# Mutating an antibody Fv against the toxin MazF

The target is MazF, the toxin component of a toxin-antitoxin addiction module from Secundilactobacillus.

Target sequence: MQTNDVVSQYVYFTQQSGGKTRPLLVVATNSDKYLVYKITSKYENKPEAIKDRYFPIEDWEAAGLNKPSYVDTYSGTMWLPTARMNKKIGHLTDNDILRFQQFLNQI

Starting Fv, numbered sequentially along each chain: VH: QVQLVQSGAEVKKPGASVKVSCRASGYNITKRAIHWVRQAPGQGLEWMGWSDAKLGETNYTQKFQGRVTLTTDTSINTAYMELSRLRPDDTAVYYCARPDMRYYSLIAFDPWGQGTLVTVSS VL: QSVLTQPPSASGSPGQSVTISCTGTSNNLGEYNGVSWYQHHPGKAPKLMIYEIILRPSGVPDRFSGSKSGNTASLTVSGLQAEDEADYYCNSRDSSGHIVFGGGTKLTVL

Predicted starting complex, target first:
């Protein structure tokens, strides 16, 4: 598991029992945990004011995603135990890696 | 480079108000919320709240609700913190700070303003 | 009272290591939470030393390291130098989105 991998992981709901498997973008790792952003396709219904904090993955199909998808930088990152990783489903293209770096450096 | 520059020190009497400015340079303040943190003499850092110019929203801790007003003026790229009905225990250095998203974090504040000492004495 | 609990002081001799703890709850320092650490010299703005539990900003020496286990984060300063004498604060973000700080630890280099 490496930075810029696209993985799937079961993520517990915060307000109720259970959870949901969702795509995640890996941004850092250590021996027993990895740091991720959530990836979502739920963009069109977000308030316009927060949409510019959602990074559009341009090459989403090449990255292993099955529909137009966004990195949710508005909600921030979370740490997940490596032992809970379901599987790697893809990796960002070099184009999107560069675009994401520029997005995060956009000040 | 990205900087937050605050207004100068203030001396106030109890019951007055103070308004501290925080001017951003090197980026547009609509890109990130501005957080306000204070430190009273001999005390630790205390988070007061944030203002988000893009959303037009603010959030305060309960301790400051009703006394603190956080505003922004995007035309001059400046955030403001106003604290009313000042008491001597409001004497503190007041900082503005911003998350730097290069650090993948909403809580990794870089930069901070230089701080504004507000002294409340009779 | 601070939301995150830190020891009020810590000390060590030059060249030694010191670890500063920061304890919260599952609501603010749980499994998913990150933590940042700040060095604060009087008269200056706080300086970010560690973010996301373990990561260092550019320019922070690698003798500063972080970890988290359960609801407790730790900052370790190895190879202590006189310039490390400062106050150290942790912060996190609780489930309401509020920022919470530790009470601070005064590190003395003996």
């Amino acid at each position: 598991m490496q930075t810029n991998d696209v993985v799937s992981q079961y993520v517990y709901f915060t307000q109720q029992s259970g959870g949901k498997t969702r795509p995640l973008l890996v941004v850092a790792t250590n021996s027993d945990k990895y740091l991720v952003y959530k990836i979502t396709s739920k963009y069109e219904n977000k308030p316009e004011a927060i949409k510019d904090r959602y990074f559009p993955i341009e090459d989403w199909e090449a990255a292993g995603l099955n529909k137009p998808s966004y990195v949710d930088t508005y909600s921030g990152t979370m740490w997940l135990p490596t032992a809970r990783m379901n599987k790697k489903i893809g990796h960002l293209t070099d184009n999107d890696i560069l675009r994401f770096q520029q997005f995060l450096n956009q000040i | 480079q990205v900087q937050l520059v605050q207004s100068g020190a203030e001396v106030k009497k109890p019951g007055a108000s103070v308004k501290v400015s925080c001017r951003a340079s090197g980026y547009n303040i609509t890109k990130r919320a501005i957080h306000w943190v204070r430190q009273a003499p001999g005390q630790g850092l205390e988070w007061m709240g944030w203002s988000d110019a893009k959303l037009g929203e603010t959030n305060y801790t309960q301790k400051f609700q009703g006394r603190v007003t956080l505003t922004t003026d995007t035309s001059i790229n400046t955030a403001y913190m106003e604290l009313s009905r000042l008491r001597p225990d409001d004497t503190a250095v007041y900082y503005c700070a911003r998350p730097d998203m290069r650090y993948y974090s909403l809580i990794a504040f870089d930069p901070w303003g230089q701080g504004t000492l507000v002294t409340v004495s009779s | 009272q601070s939301v995150l609990t830190q020891p009020p002081s810590a000390s060590g001799s030059p060249g030694q290591s010191v670890t500063i703890s920061c304890t919260g709850t599952s609501n603010n320092l749980g499994e998913y939470n990150g933590v940042s650490w700040y060095q604060h010299h009087p008269g200056k703005a706080p300086k970010l030393m560690i973010y996301e539990i373990i990561l260092r900003p550019s320019g922070v020496p690698d003798r500063f390291s972080g970890s988290k286990s359960g609801n407790t984060a730790s900052l370790t300063v190895s190879g202590l130098q006189a310039e490390d004498e400062a106050d150290y604060y942790c912060n996190s973000r609780d489930s309401s989105g509020h920022i919470v700080f530790g009470g601070g630890t005064k590190l003395t280099v003996l």

All structures and effects described here are computed predictions, and none has been confirmed by experiment.

## 1. Light-chain Gly34Ile

Light-chain Gly34, in CDR-L1, only grazes the target's Trp79. The Gly34Ile variant looks, in prediction, like a far worse binder than the baseline, which at this point is the starting design.

The model cannot place the variant reliably, so there are no new contacts to read. A branched side chain may not fit where glycine has none, or the loop may need glycine's backbone freedom. Gly34 stays.

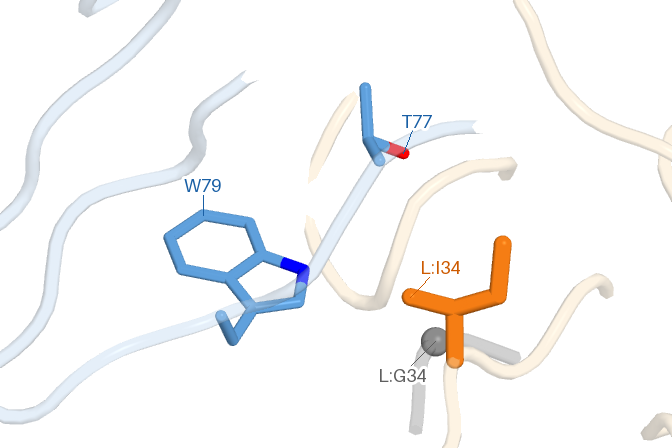
Light-chain Gly34Ile laid onto the baseline pose near target Thr77 and Trp79, with the old side chain in gray, the new one in orange and target residues in blue. In every panel, a dashed line is a polar contact in that particular model; the text counts only contacts that most of the models share.

## 2. Heavy-chain Arg32Tyr and Ala33Trp

In CDR-H1, heavy-chain Arg32 brushes the target's Arg53, Leu104 and Gln106, while Ala33 makes no lasting contact. Introduced into the baseline, Arg32Tyr and Ala33Trp produce a large loss in predicted binding.

No trustworthy pose emerges. Tryptophan needs much more room than alanine and could distort the loop, but the two mutations cannot be judged separately. Neither is kept.

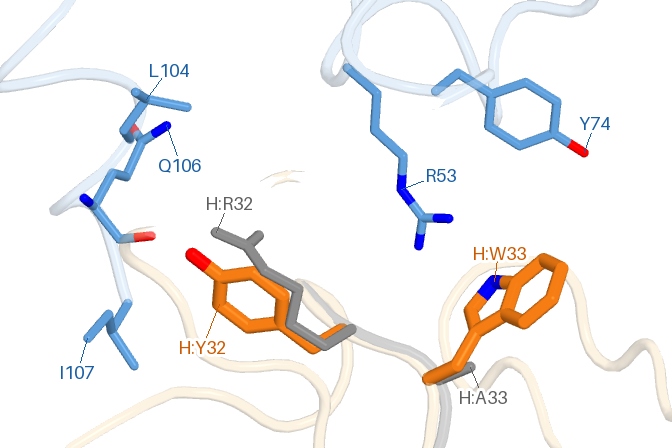
Heavy-chain Arg32Tyr and Ala33Trp laid onto the baseline pose, with target Arg53, Tyr74, Leu104, Gln106 and Ile107.

## 3. Heavy-chain Leu55Ile and light-chain Arg93Leu

Heavy-chain Leu55, in CDR-H2, rests against the target's helical Ala49 and Ile50 and its loop residue Tyr74. Light-chain Arg93, in CDR-L3, just reaches target Ser75. Given Leu55Ile and Arg93Leu, the model would expect greatly diminished binding.

The variant's position on the target is uncertain. Arg93Leu is the bigger chemical change, replacing a charged hydrogen-bond donor with a hydrocarbon, although either mutation could be responsible. The baseline stands.

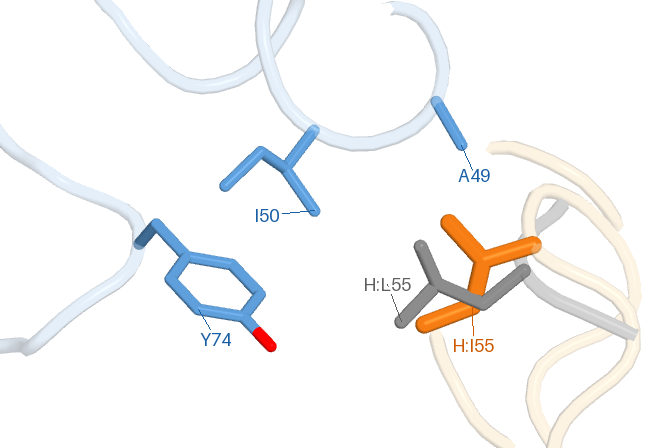
Heavy-chain Leu55Ile laid onto the baseline pose, with target Ala49, Ile50 and Tyr74.

## 4. Heavy-chain Asp52Ala and Tyr104Lys

Heavy-chain Asp52, in CDR-H2, forms a salt bridge with the target's Arg53. Heavy-chain Tyr104, in CDR-H3, packs against target Val27, Tyr37 and Leu104 and makes a backbone hydrogen bond to Thr77. Together, Asp52Ala and Tyr104Lys seem to diminish predicted affinity sharply.

The model settles on no dependable complex. Alanine cannot pair with arginine, and lysine brings a charge to a largely nonpolar patch, so either could plausibly account for the loss. Both are dropped.

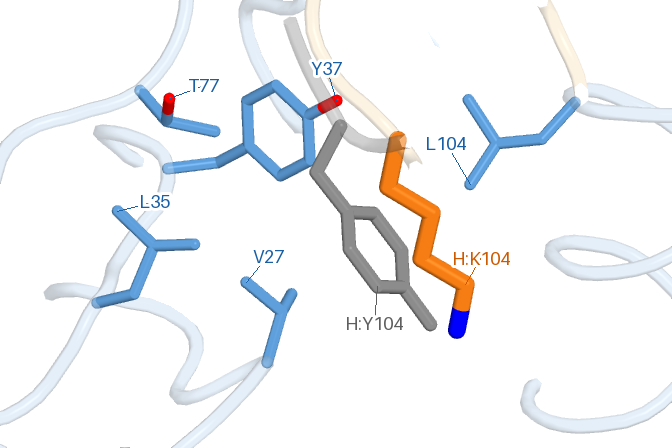
Heavy-chain Tyr104Lys, with target Val27, Leu35, Tyr37, Thr77 and Leu104.

## 5. Light-chain Glu31Met

Light-chain Glu31, in CDR-L1, makes a salt bridge with the target's Arg84. The Glu31Met variant is predicted to be a much worse binder than the baseline.

Its pose is too uncertain to interpret. Methionine has similar reach but no charge, which suggests that an acid is useful beside this basic part of the target. Glu31 remains.

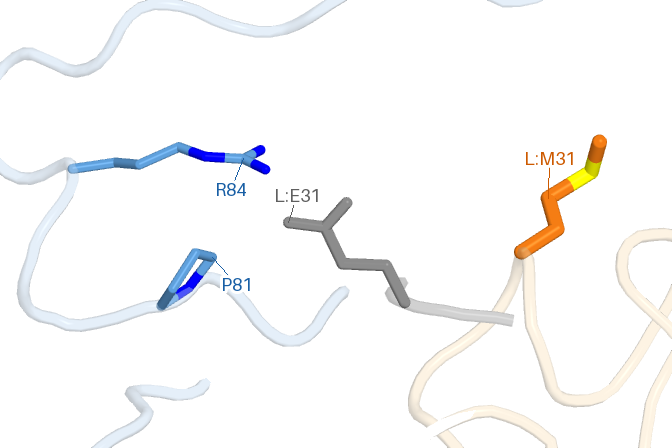
Light-chain Glu31Met laid onto the baseline pose, with target Pro81 and Arg84.

## 6. Heavy-chain Asp52Asn and light-chain Tyr32Phe

Heavy-chain Asp52 is the salt-bridge partner of target Arg53. Light-chain Tyr32, in CDR-L1, lies against target Leu80 and shares a backbone-to-backbone hydrogen bond with Trp79. Introduced into the baseline, Asp52Asn and Tyr32Phe produce a steep fall in modelled binding.

No reliable pose results, although both mutations nearly preserve shape. Asparagine removes a charge, and phenylalanine removes a hydroxyl. The lost charge is a reasonable suspect, since variant 4 also lacks it, but neither variant isolates that change. The baseline is unchanged.

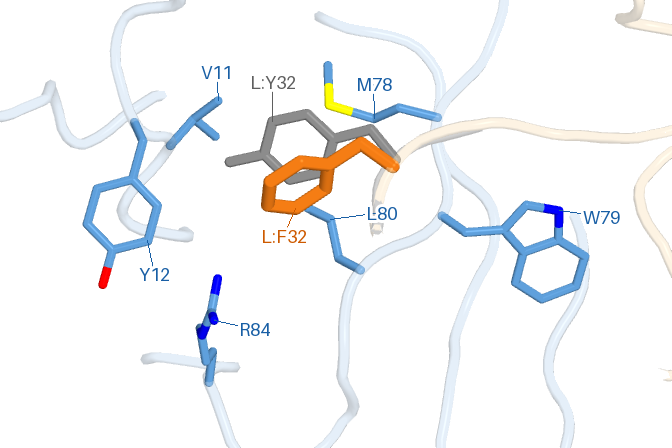
Light-chain Tyr32Phe laid onto the baseline pose, with target Val11, Tyr12, Met78, Trp79, Leu80 and Arg84.

## 7. Heavy-chain Tyr104Gln

This mutation alone replaces the CDR-H3 ring that sits against the target's Val27, Tyr37 and Leu104. Given Tyr104Gln, the model would expect binding that is severely diminished.

The variant has no well-defined placement. Glutamine is neutral, so the trouble at this position probably goes beyond the charge that lysine brings: a flexible polar side chain lacks the ring's broad packing surface. Tyr104 is retained.

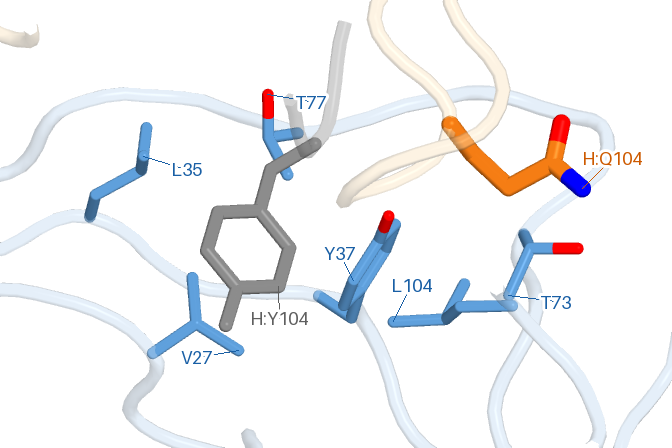
Heavy-chain Tyr104Gln laid onto the baseline pose, with target Val27, Leu35, Tyr37, Thr73, Thr77 and Leu104.

## 8. Heavy-chain Gly26Ser and light-chain Glu52Asp

Heavy-chain Gly26, in CDR-H1, skims the target's last residue, Ile107. Light-chain Glu52, in CDR-L2, packs against target Leu35 and Trp79 and hydrogen-bonds to Thr77 and Trp79. Gly26Ser with Glu52Asp seems to reduce computed affinity greatly.

The model cannot position this Fv with confidence. Aspartate keeps the charge but is one carbon shorter and may fall short of glutamate's partners. Serine could also strain a turn that relies on glycine. Neither mutation is carried forward.

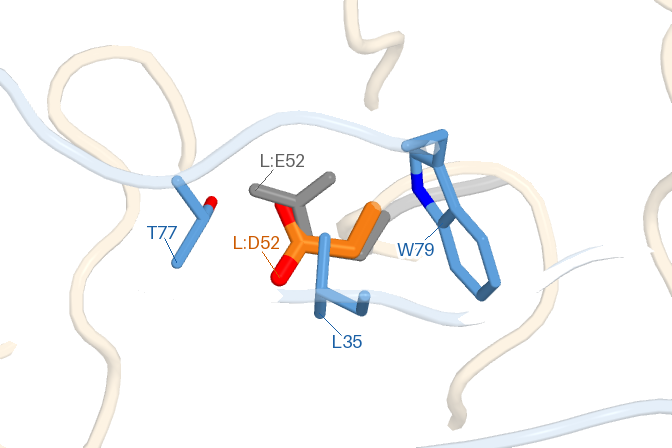
Light-chain Glu52Asp laid onto the baseline pose, with target Leu35, Thr77 and Trp79.

## 9. Light-chain Ile54Asn

Light-chain Ile54, in CDR-L2, leans on the target's strand residues Asn30 and Trp79. The Ile54Asn variant looks to the model like a far weaker binder than the baseline.

No convincing pose is found. A small polar amide is probably a poor substitute for the hydrocarbon that helps cover the tryptophan ring. Ile54 stays.

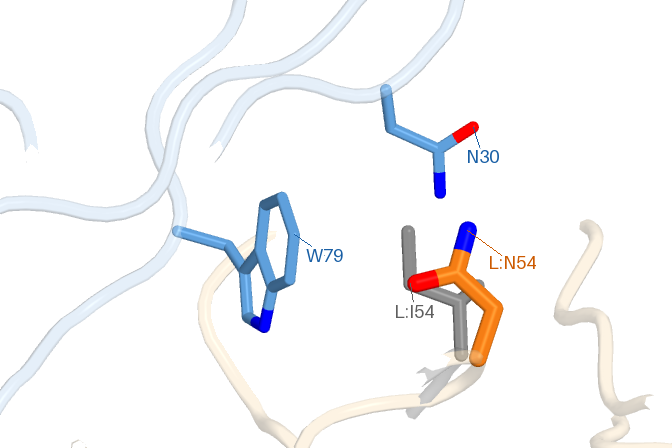
Light-chain Ile54Asn, with target Asn30 and Trp79.

## 10. Heavy-chain Leu55Val and Asp100Asn

Heavy-chain Leu55 contacts the target's Ala49, Ile50 and Tyr74, whereas Asp100, in CDR-H3, has no consistent partner on the target. Introduced into the baseline, Leu55Val and Asp100Asn produce a gain in predicted binding.

Val55 packs only against Ile50, and Asn100 lightly touches target Gln106. The added interactions lie mainly in CDR-H1: heavy-chain Lys31 gains a backbone hydrogen bond to target Arg53, while heavy-chain Arg32 packs against Arg53 and hydrogen-bonds to Thr73. A shorter side chain or the removal of a charge may let this loop settle closer, but neither mutation can be credited alone. Both enter the new baseline.

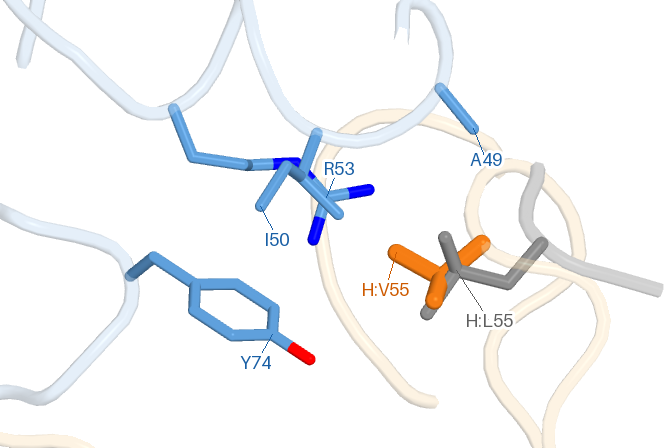
Heavy-chain Leu55Val, with target Ala49, Ile50, Arg53 and Tyr74.

## 11. Light-chain Tyr32Glu

In the current baseline, light-chain Tyr32 packs against the target's Trp79 and Leu80, hydrogen-bonds to Arg84 and pairs its backbone with that of Trp79. Given Tyr32Glu, the model would expect improved binding.

Glu32 preserves the backbone pairing and packs against Met78 and Leu80, giving up the hydrogen bond to Arg84. Neighboring light-chain Glu31 gains a backbone hydrogen bond to target Lys33. The ring is evidently dispensable here. A slimmer side chain may help the loop fit, and its negative charge may suit the nearby basic residues, although Glu32 forms no salt bridge. This variant becomes the baseline.

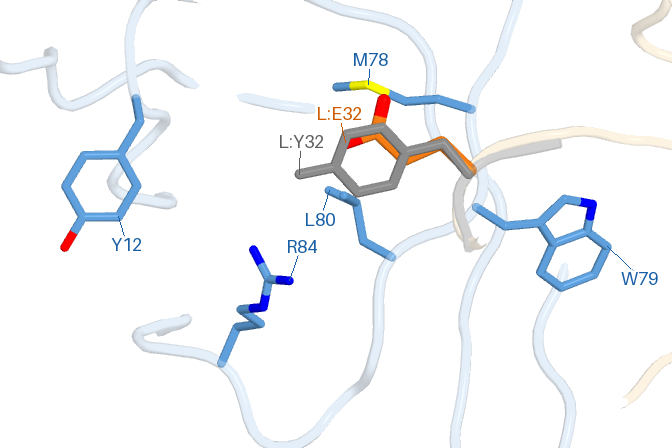
Light-chain Tyr32Glu, with target Tyr12, Met78, Trp79, Leu80 and Arg84.

## 12. Heavy-chain Arg32Ile and light-chain Asn33Ser

Heavy-chain Arg32 now packs against the target's Arg53 and Thr73 and hydrogen-bonds to both the side chain and backbone of Thr73. It also holds its positive charge close to that of Arg53. Light-chain Asn33, in CDR-L1, grazes target Trp79. Arg32Ile and Asn33Ser seem to leave predicted affinity intact.

Ile32 packs against target Ile107 instead, and Ser33 makes the same faint contact as asparagine. New nonpolar packing and relief from repulsion may offset the lost hydrogen bonds. With no clear gain, the baseline stands.

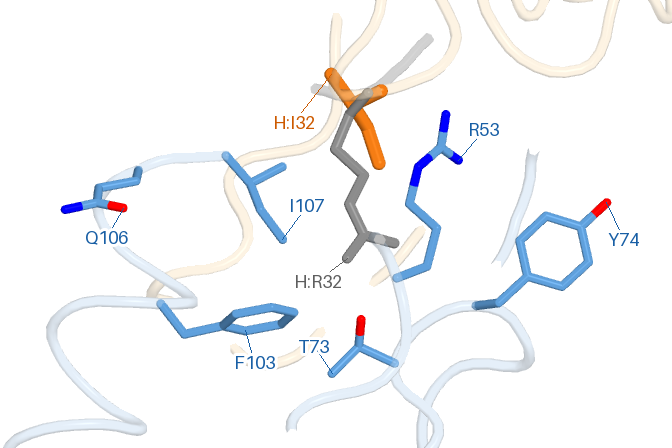
Heavy-chain Arg32Ile, with target Arg53, Thr73, Tyr74, Phe103, Gln106 and Ile107.

## 13. Heavy-chain Arg32Gln

Here a neutral amide replaces the arginine that bonds to target Thr73 and lies against Arg53. The Arg32Gln variant looks, in prediction, like neither a better nor a worse binder than the baseline.

Gln32 makes only glancing contact with Arg53 and Ile107, and light-chain Glu31 loses its backbone hydrogen bond to target Lys33. Fewer interactions at no apparent cost suggest that arginine contributes little overall, perhaps because repulsion cancels its bonds. The mutation is not adopted.

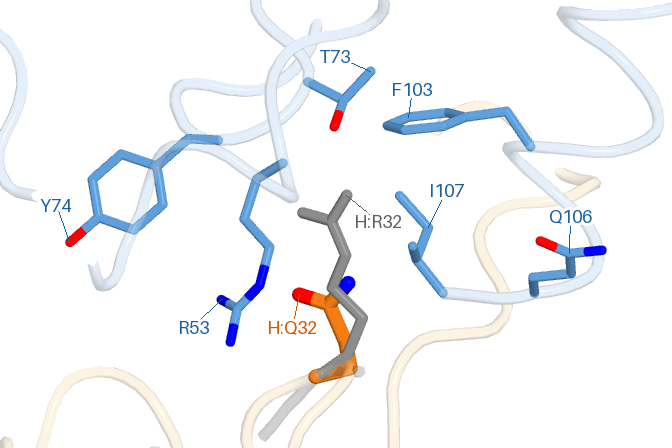
Heavy-chain Arg32Gln, with target Arg53, Thr73, Tyr74, Phe103, Gln106 and Ile107.

## 14. Heavy-chain Tyr104Glu

In this baseline, heavy-chain Tyr104 packs against the target's Val27, Leu35, Tyr37 and Leu104, with its backbone hydrogen bond to Thr77 still in place. Introduced into the baseline, Tyr104Glu produces a large loss in computed binding.

Glu104 keeps the backbone bond, still touches Val27 and Tyr37, and adds a hydrogen bond to Tyr37, but it loses both leucines. The new bond probably cannot repay the missing packing and the cost of placing a charge among nonpolar groups. The tyrosine stays.

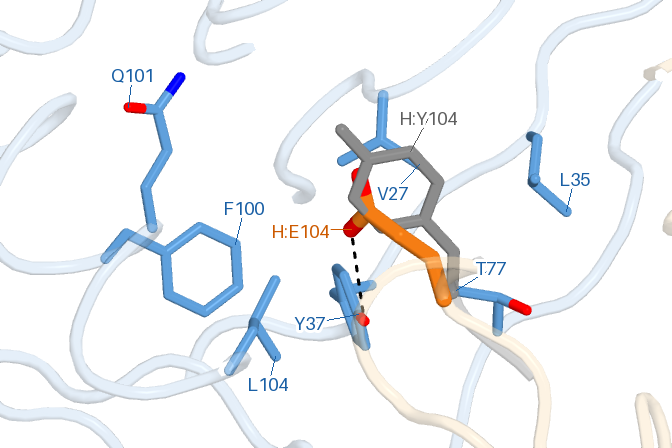
Heavy-chain Tyr104Glu, with target Val27, Leu35, Tyr37, Thr77, Phe100, Gln101 and Leu104.

## 15. Heavy-chain Arg32Ile

Isoleucine replaces the arginine beside target Arg53 and Thr73, this time with light-chain Asn33 untouched. Given Arg32Ile alone, the model would expect binding that is essentially unaltered.

Ile32 again trades those contacts for packing against Ile107. The exchange appears even, so Asn33Ser is unlikely to be masking a substantial effect in variant 12. The baseline keeps Arg32.

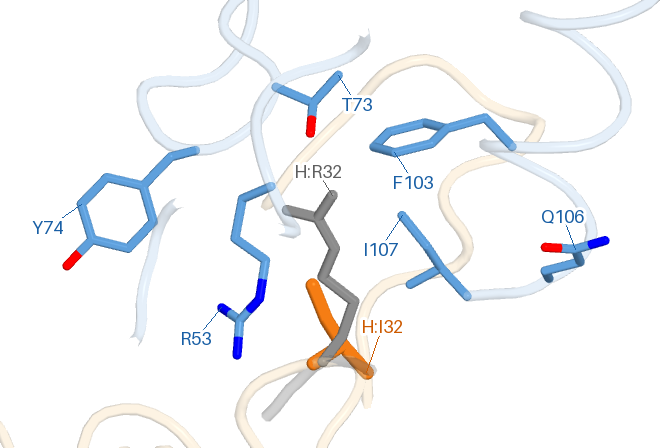
Heavy-chain Arg32Ile as a single mutation, with target Arg53, Thr73, Tyr74, Phe103, Gln106 and Ile107.

## The resulting design

The best design is variant 11, carrying heavy-chain Leu55Val and Asp100Asn and light-chain Tyr32Glu. Its interface is modelled with confidence, and it is predicted to bind far better than the starting Fv.

Final sequence: VH: QVQLVQSGAEVKKPGASVKVSCRASGYNITKRAIHWVRQAPGQGLEWMGWSDAKVGETNYTQKFQGRVTLTTDTSINTAYMELSRLRPDDTAVYYCARPNMRYYSLIAFDPWGQGTLVTVSS VL: QSVLTQPPSASGSPGQSVTISCTGTSNNLGEENGVSWYQHHPGKAPKLMIYEIILRPSGVPDRFSGSKSGNTASLTVSGLQAEDEADYYCNSRDSSGHIVFGGGTKLTVL

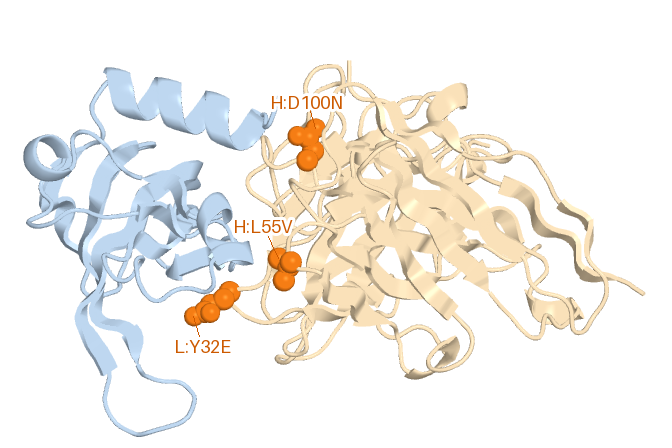
The whole final complex, with the target in pale blue, the binder in pale orange and side chains that differ from the start as orange spheres.

## What this target wants from a binder

The predictions favor a large ring at heavy-chain position 104, covering the target's Val27, Leu35, Tyr37 and Leu104. Tyrosine serves well, whereas glutamine and glutamate each fare much worse, as does lysine within a pair of mutations.

Around target Trp79, they favor hydrophobic Ile54, long acidic Glu52 and compact Gly34 on the light chain, though the evidence for Glu52 comes from a double mutant. Light-chain position 32 pairs with the target's backbone and does better with glutamate than tyrosine. Light-chain Glu31 also appears worth keeping, although in the final model it contacts Lys33 and Pro81 and no longer bridges to Arg84.

At the target's helix, the favored arrangement has salt bridges from heavy-chain Asp52 to target Arg53 and from heavy-chain Lys54 to target Asp52, the latter never varied. Heavy-chain Val55 rests on Ile50, and its support comes only in combination with Asn100. Heavy-chain position 32 is more permissive, accepting arginine, isoleucine or glutamine about equally.

The predictions argue against flexible polar side chains in place of the ring at heavy-chain 104, a polar replacement for light-chain Ile54, bulk at light-chain 34 and removal of the acid at light-chain 31. Less certainly, they also discourage neutralizing heavy-chain Asp52 or shortening light-chain Glu52.